The target is the Activator of Hsp90 ATPase-like protein from Abyssicoccus albus, possibly just one domain of it. Its binding site combined two helical stretches with neighbouring strands and loops, offering charged, aliphatic and aromatic side chains.

Target sequence: MTYEYPEIFEMDKKYYVVFKKTFDASPSKVFECITKQTSQWNEMIHFDQVKDGSNFTLQLDETNSSSLTLPILSVSNDELLKLEWPKGYVQFDLHSQSPISTMCSLTQVSETLSNRLIHDITNWHVALINIEQMLLDANHQYDNDDYKPLYDYYVKEMNAL

Starting minibinder, 71 residues: RRRRKSYAEIEAVLRRHAEEYPAIRPLYEAFLAGDAARIEALIFKSPQDIMPVLDELDTDELLDPETLAQR

A model of the two together, with the target as the first chain:
């Protein structure tokens, strides 16, 4: 399995993780997958209204319905989705390459380096794999088989920082 | 850069979280049993269920053979 790894660096006491991935779909199709079909690429994130000033939900415990409500920090339809995240933020940037091709940058910024951040990075990589599969197969179902090998990779990368 | 926790410290964190998050109880019980294979399965098959504990514990602390041998 060949993975597309992010650039990871520390700057101004924050940790940056930047994924770049080209999807064979329009920006509006990619944005729709991110915001309207969220359960197919992430098990915790739930959107209701995706706009500036709205919130989204992180469901932390399926059995207890525990959840954390966080603000959507910025939205530009088909171009940008910025979410508050524990210890920082995460941001999707979509750039049209053609009517049927989109370059996506997914940036996670964290004020702390912790095992939680390593799990978050792993989850975002798995999310991008699932988004790509969603765009190739309308019947795609969430799949986290890549989680463990990616986690093992990121443990090594983040310990080397 | 968090310092490594002792067995007793890890146990206390897990016990407190298991009281608040029932999904943590299987992880807590696997830790008390020293069952590394079950701990690993619980963390990596359903990582969303253990996210509350990851604010305080590292995955490698939960799977450390020397720690698990101390029960």
């Amino acid at each position: 399995m060949t993975y597309e790894y992010p650039e990871i660096f520390e700057m101004d006491k924050k940790y940056y993780v930047v994924f770049k991935k080209t999807f064979d779909a329009s920006p509006s199709k990619v944005f729709e997958c991110i915001t309207k079909q969220t359960s197919q690429w992430n098990e915790m994130i739930h959107f209701d209204q995706v706009k500036d000033g709205s919130n989204f939900t992180l469901q932390l415990d399926e059995t207890n319905s525990s959840s954390l409500t966080l603000p959507i920090l910025s939205v530009s339809n088909d171009e940008l989705l910025k979410l508050e995240w524990p210890k920082g933020y995460v941001q999707f940037d979509l750039h049209s390459q053609s009517p049927i091709s989109t370059m996506c940058s997914l940036t996670q910024v964290s004020e702390t380096l912790s095992n939680r951040l390593i799990h978050d990075i792993t989850n975002w990589h798995v999310a991008l794999i699932n988004i790509e599969q969603m765009l190739l197969d309308a019947n795609h179902q969430y799949d986290n088989d890549d989680y463990k090998p990616l986690y093992d990779y990121y443990v090594k990368e983040m310990n080397a920082l | 850069r968090r310092r490594r926790k002792s067995y007793a410290e890890i146990e206390a964190v897990l016990r407190r979280h298991a009281e608040e998050y029932p999904a943590i109880r299987p992880l807590y019980e696997a830790f008390l049993a020293g069952d590394a294979a079950r701990i690993e399965a619980l963390i990596f098959k359903s990582p969303q269920d253990i996210m509350p504990v990851l604010d305080e514990l590292d995955t490698d602390e939960l799977l450390d053979p020397e720690t698990l041998a101390q029960r």

Every structure and binding outcome here was predicted by computation, and none was measured. Each step mutated the reference, meaning the best design so far, and was compared with it. Mutations always refer to the binder.

## Step 1: K45Y + D58E

K45, in the binder's third helix, grazed target N144, while loop residue D58 lay against target N115. Once both mutations were in, predicted affinity was far lower. No reliable pose emerged, so neither the aromatic ring nor the longer acid could be singled out.

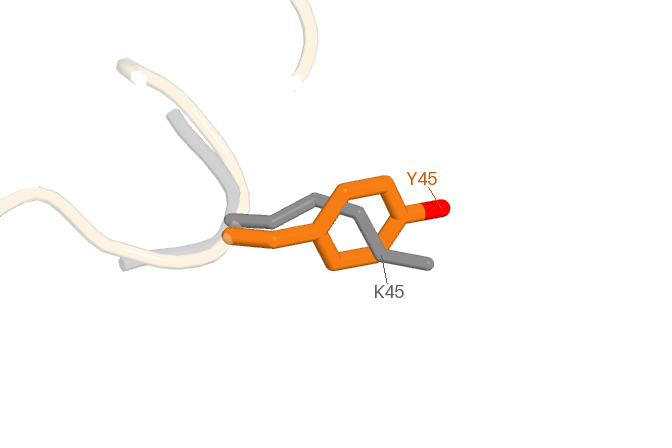
K45Y laid onto the reference pose, with the old side chain gray, the new one orange and no target residue (blue in these close-ups) near enough to draw. Only one of the repeated predictions is pictured each time, with dashes for its possible hydrogen bonds; the description keeps to bonds found in a majority of the models.

## Step 2: P47T + D55L

In binder helix 4, P47 rested on target Y147 and D55 formed a salt bridge with target R116. With this pair, the modelled hold loosened greatly. The complex could not be placed confidently. Leucine cannot keep the salt bridge, a plausible cost, though losing the proline may also have mattered.

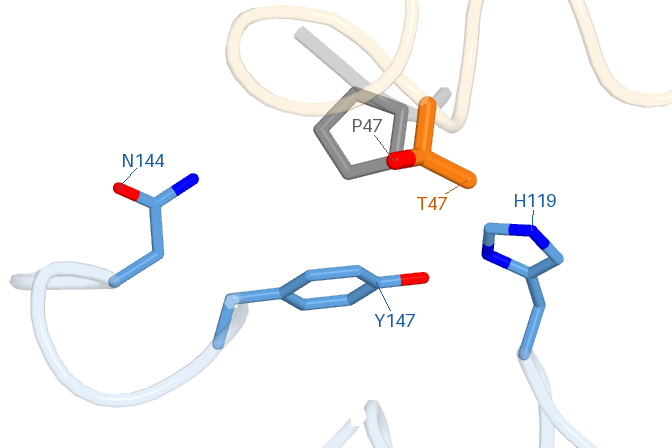
P47T laid onto the reference pose, near target H119, N144 and Y147.

## Step 3: Q48F

Q48, early in helix 4, touched target E43 and M44. According to the model, Q48F decreased binding. The ring met target M44 and N123, and binder E40 lost its salt bridge to target K148. This partly polar spot may prefer a side chain that can hydrogen-bond.

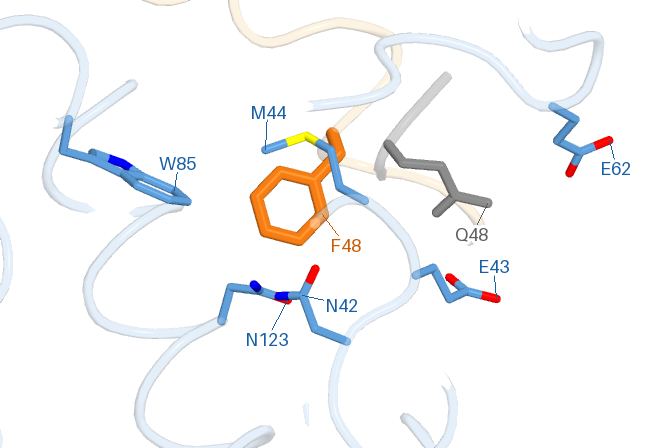
Q48F with target E43, M44, W85 and N123.

## Step 4: D49R

D49, in helix 4, sat close to the like charge of target E62. D49R came out as probably tighter than the reference. Arginine lay against target D61, and binder Y21 and Q48 picked up target L60 and N123 respectively. Relief of repulsion beside an acidic loop was the likely benefit, even though the bridge from binder E40 was lost here too. D49R was carried forward.

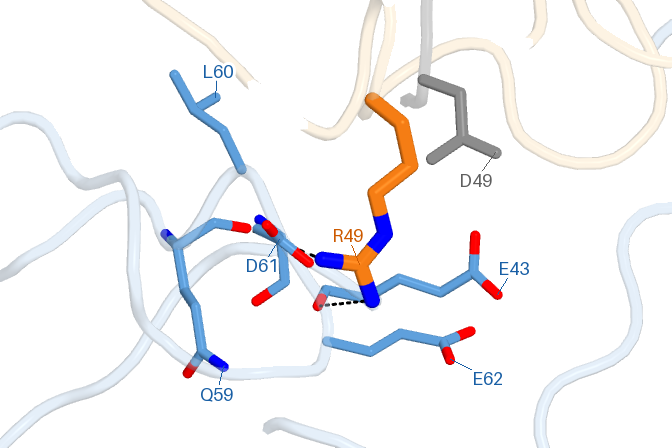
D49R beside target L60, D61 and E62.

## Step 5: S6T + D64S

Loop residues S6 and D64 had no stable contact with the target. The double mutant was predicted to bind comparably to the reference. The replacements also stayed clear of the interface, presumably explaining the indifference, and were not kept.

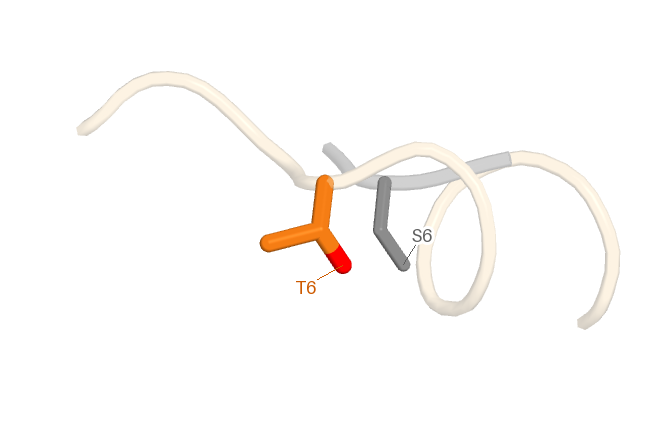
S6T, with no target residue near enough to draw.

## Step 6: M51Q + L54D

In helix 4, M51 leaned on target R116, with a backbone hydrogen bond, and L54 touched target R116 and H119. Under these mutations, computed binding was far worse. No dependable pose remained. Making both residues polar probably spoiled the helix's hydrophobic face, though their shares could not be separated.

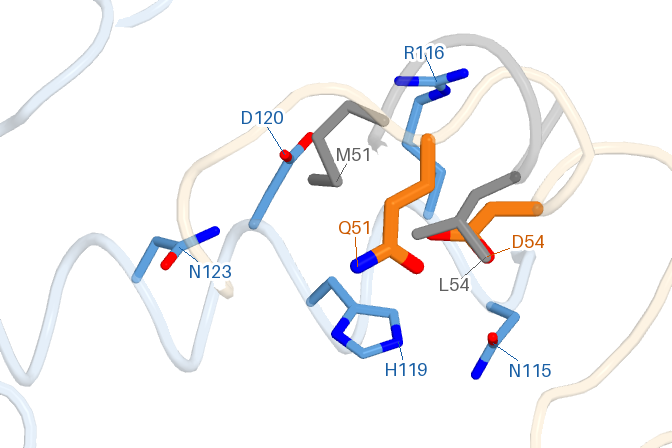
M51Q + L54D with target N115, R116, H119, D120 and N123.

## Step 7: F44N + Q48F

F44, in helix 3, nestled against target Y147, K148 and Y151, while Q48 touched target M44 and hydrogen-bonded to target N123. Once both were replaced, expected affinity fell sharply. The model found no convincing pose. Q48F alone had cost less on the earlier reference, suggesting that losing the ring at 44 added damage.

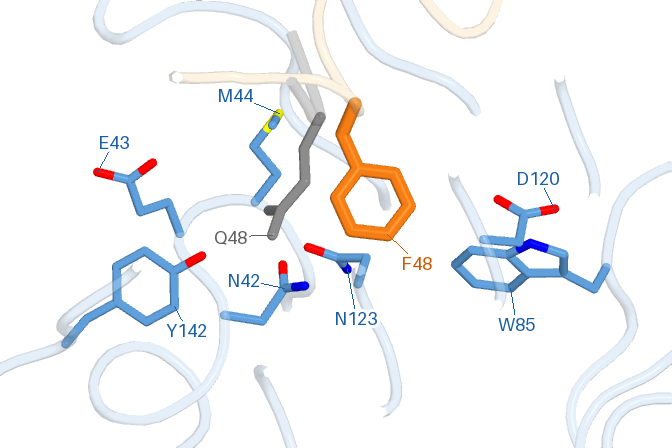
Q48F with target E43, M44, D120 and N123.

## Step 8: I24V

I24, in helix 2, made no lasting target contact. With I24V, the predicted hold was essentially unchanged. Valine stayed off the interface too, so one methyl group apparently mattered little. Binder R49 gained a hydrogen bond to the backbone of target D61, but the reference stood.

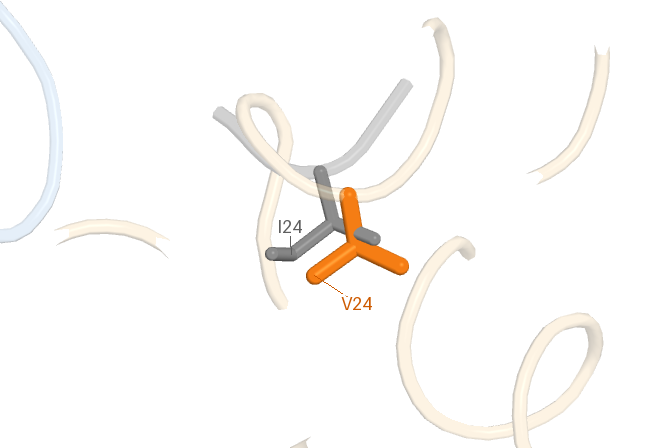
I24V, with no target residue close enough to show.

## Step 9: A23I

A23, also in helix 2, touched target D61. In the model, A23I left binding about the same. Isoleucine only brushed target L60, so its extra bulk seemed to find little to bury against. Alanine was retained.

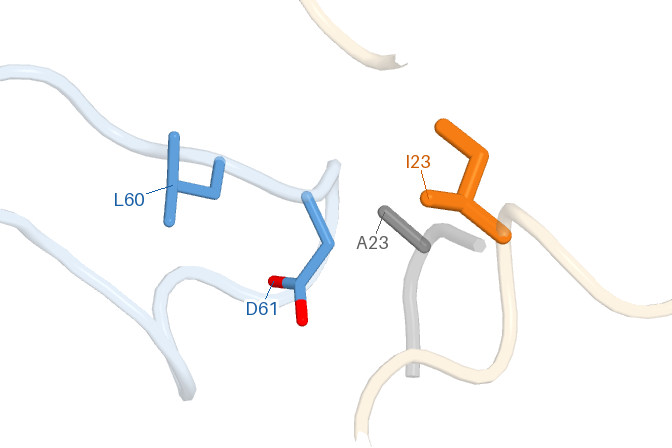
A23I beside target L60 and D61.

## Step 10: E40Q + R49L

E40, in helix 3, barely reached target K148, and R49 lay against target D61. This pair looked likely to bind much more loosely than the reference. Both replacements kept those contacts, while binder Q48 lost target N123. Losing the positive charge beside the acidic loop would fit step 4, but E40Q was never tested alone.

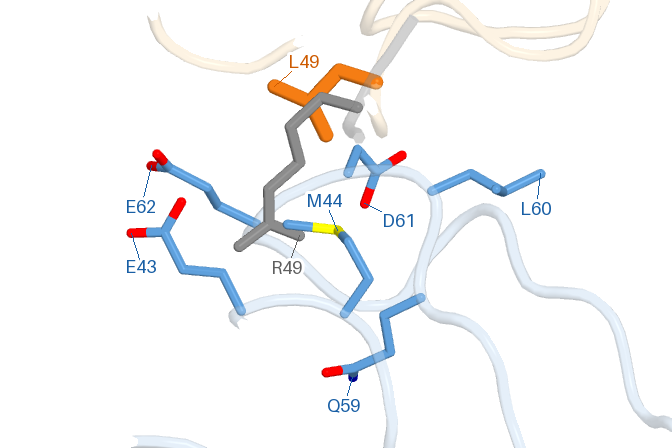
R49L with target L60, D61 and E62.

## Step 11: E20K + M51F

E20, in helix 1, skimmed target S66, and M51 contacted only target R116. The binder carrying both mutations was predicted to be stronger than the reference. K20 made no steady contact, whereas F51 kept R116 and reached target M44, L58, L60, L68, W85 and P86. Filling this hydrophobic pocket was the likeliest explanation, although neither mutation was isolated. Both were carried forward.

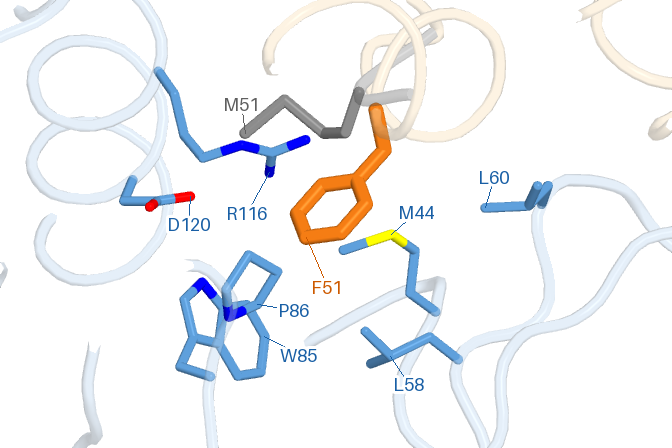
M51F among target M44, L58, L60, W85, P86 and R116.

## Step 12: D55V

D55 still formed its salt bridge with target R116. Under D55V, predicted binding was much worse. Valine touched the arginine but could not pair with its charge, and binder K45 lost a salt bridge to target D145. Together with step 2, this argued for an acid at 55.

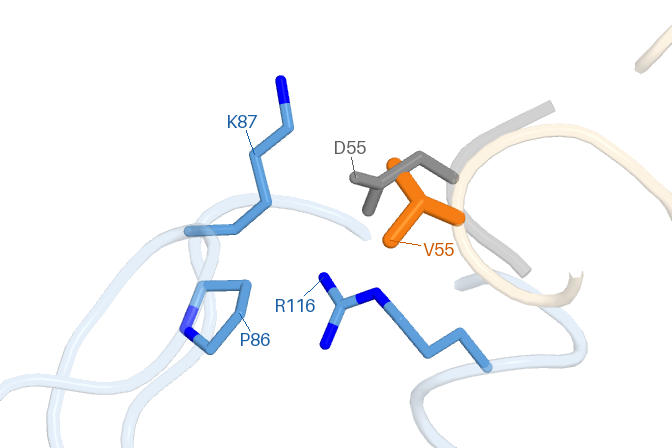
D55V with target P86, K87 and R116.

## Step 13: F44Y + F51L

F44 lay on target Y147, K148 and Y151, and F51 occupied the pocket. Once both were mutated, modelled affinity was far lower. Y44 kept all three partners, but L51 retained only target M44 and R116. An underfilled pocket seemed the likelier cause, though the added hydroxyl at 44 could have contributed.

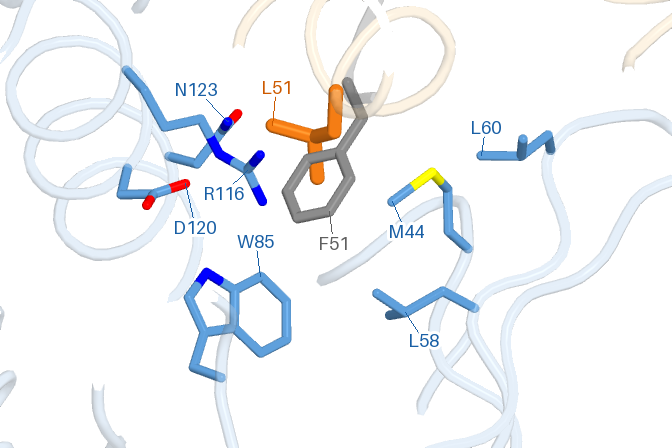
F51L with target M44, L58, L60, W85 and R116.

## Step 14: P22I + P47R

P22, in helix 2, lightly touched target S65 and S66, and P47 rested on target Y147. With these mutations, the computed hold weakened greatly. I22 merely grazed S66, while R47 gained a salt bridge to target D120 and a hydrogen bond to Y147. Those contacts did not explain the loss. Both prolines sat near helix starts and may have helped set the binder's shape.

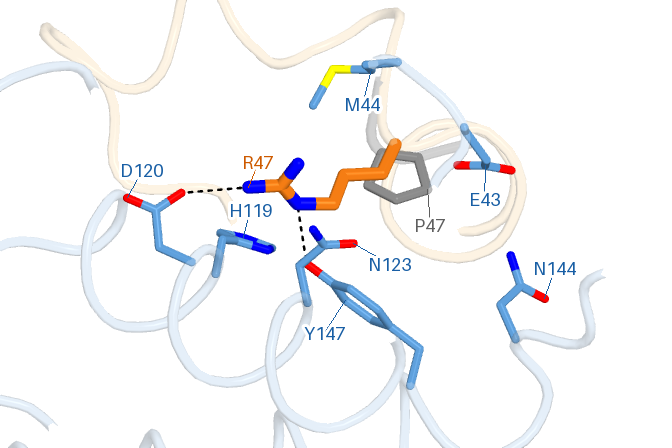
P47R with target H119, D120, N144 and Y147.

## Step 15: Y21S

Loop residue Y21 covered target L60, S66 and L68. The model had Y21S reducing binding. Serine hydrogen-bonded to target D61, but the pose shifted and binder A23 lost its contacts. One polar bond apparently could not replace a ring lying across two leucines.

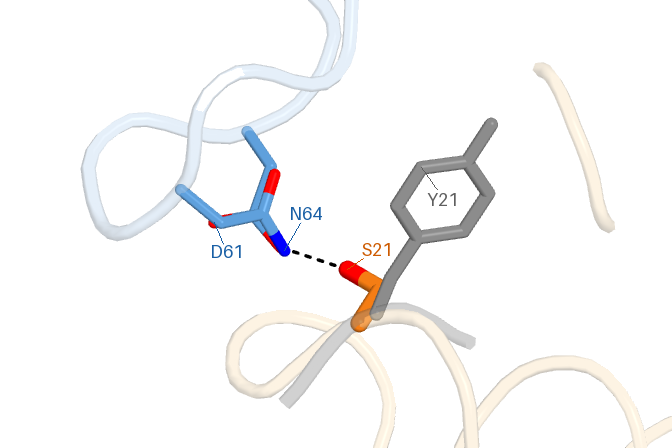
Y21S near target D61 and N64, with the old binder laid onto the new pose.

## Step 16: L54F

L54 sat against target R116 and H119. L54F was judged probably looser than the reference. The ring added target N115, but binder F51 lost target L68 and binder K45 lost its salt bridge. The extra bulk may have nudged the helix off its best seating.

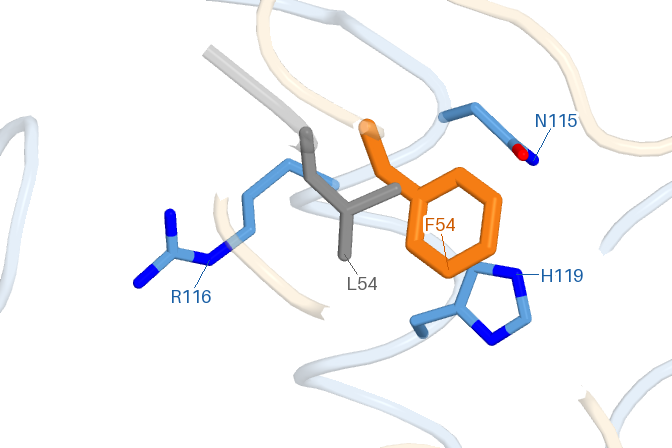
L54F against target N115, R116 and H119.

## Step 17: Q48H + F51Y

Q48 touched target M44 and L60, next to F51 in the pocket. The double mutant was predicted to be comparable to the reference. H48 kept both partners and hydrogen-bonded to target E43. Y51 gave up the target's leucines and P86 but hydrogen-bonded to target W85 and D120. Polar bonds may have offset the lost packing, and the reference stayed.

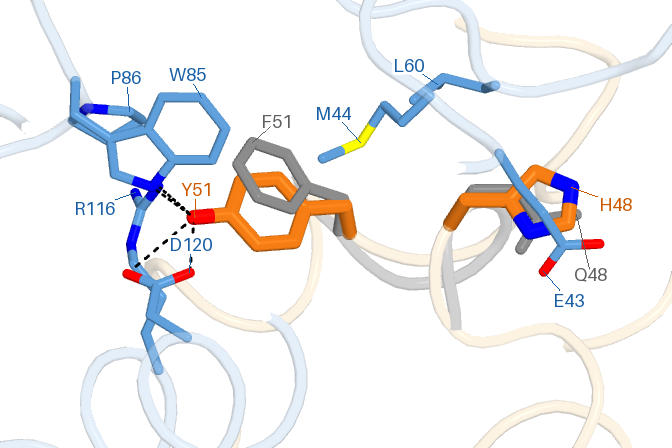
Q48H + F51Y with target E43, M44, L60, W85, R116 and D120.

## What the target wants

The best design came from step 11 and carried E20K + D49R + M51F. It was predicted to bind far better than the start, with a confidently modelled interface.

Final sequence: RRRRKSYAEIEAVLRRHAEKYPAIRPLYEAFLAGDAARIEALIFKSPQRIFPVLDELDTDELLDPETLAQR

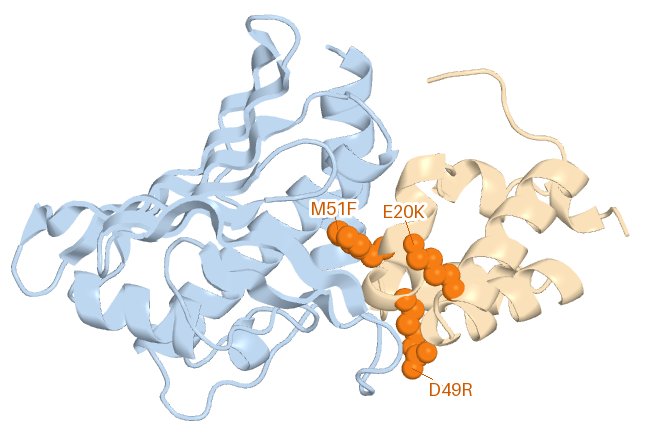
The final complex, with the target pale blue, the binder pale orange and the side chains that differ from the start as orange spheres.

The predictions favored an interface built around binder helix 4. Position 51 appeared to want an aromatic ring in the pocket lined by target M44, L60 and W85, either phenylalanine or, alongside H48, tyrosine. Position 55 wanted an acid facing target R116, 49 a positive charge beside target D61 and E62, and 54 a leucine-sized hydrophobe. At 48, side chains able to hydrogen-bond fared best.

On the flanks, the models favored keeping binder Y21 over target L60 and L68 and, less certainly, binder F44 on target Y147, K148 and Y151. Binder K45, D58 and T59 supplied further contacts but were never tested singly.

The predictions argued against an acid at 49, phenylalanine at 48 or 54, serine at 21 and a hydrophobe at 55. Paired mutations also cautioned against stripping the hydrophobic character from 51 and 54 or replacing the prolines at 22 and 47. Conservative changes away from the interface brought no predicted gain.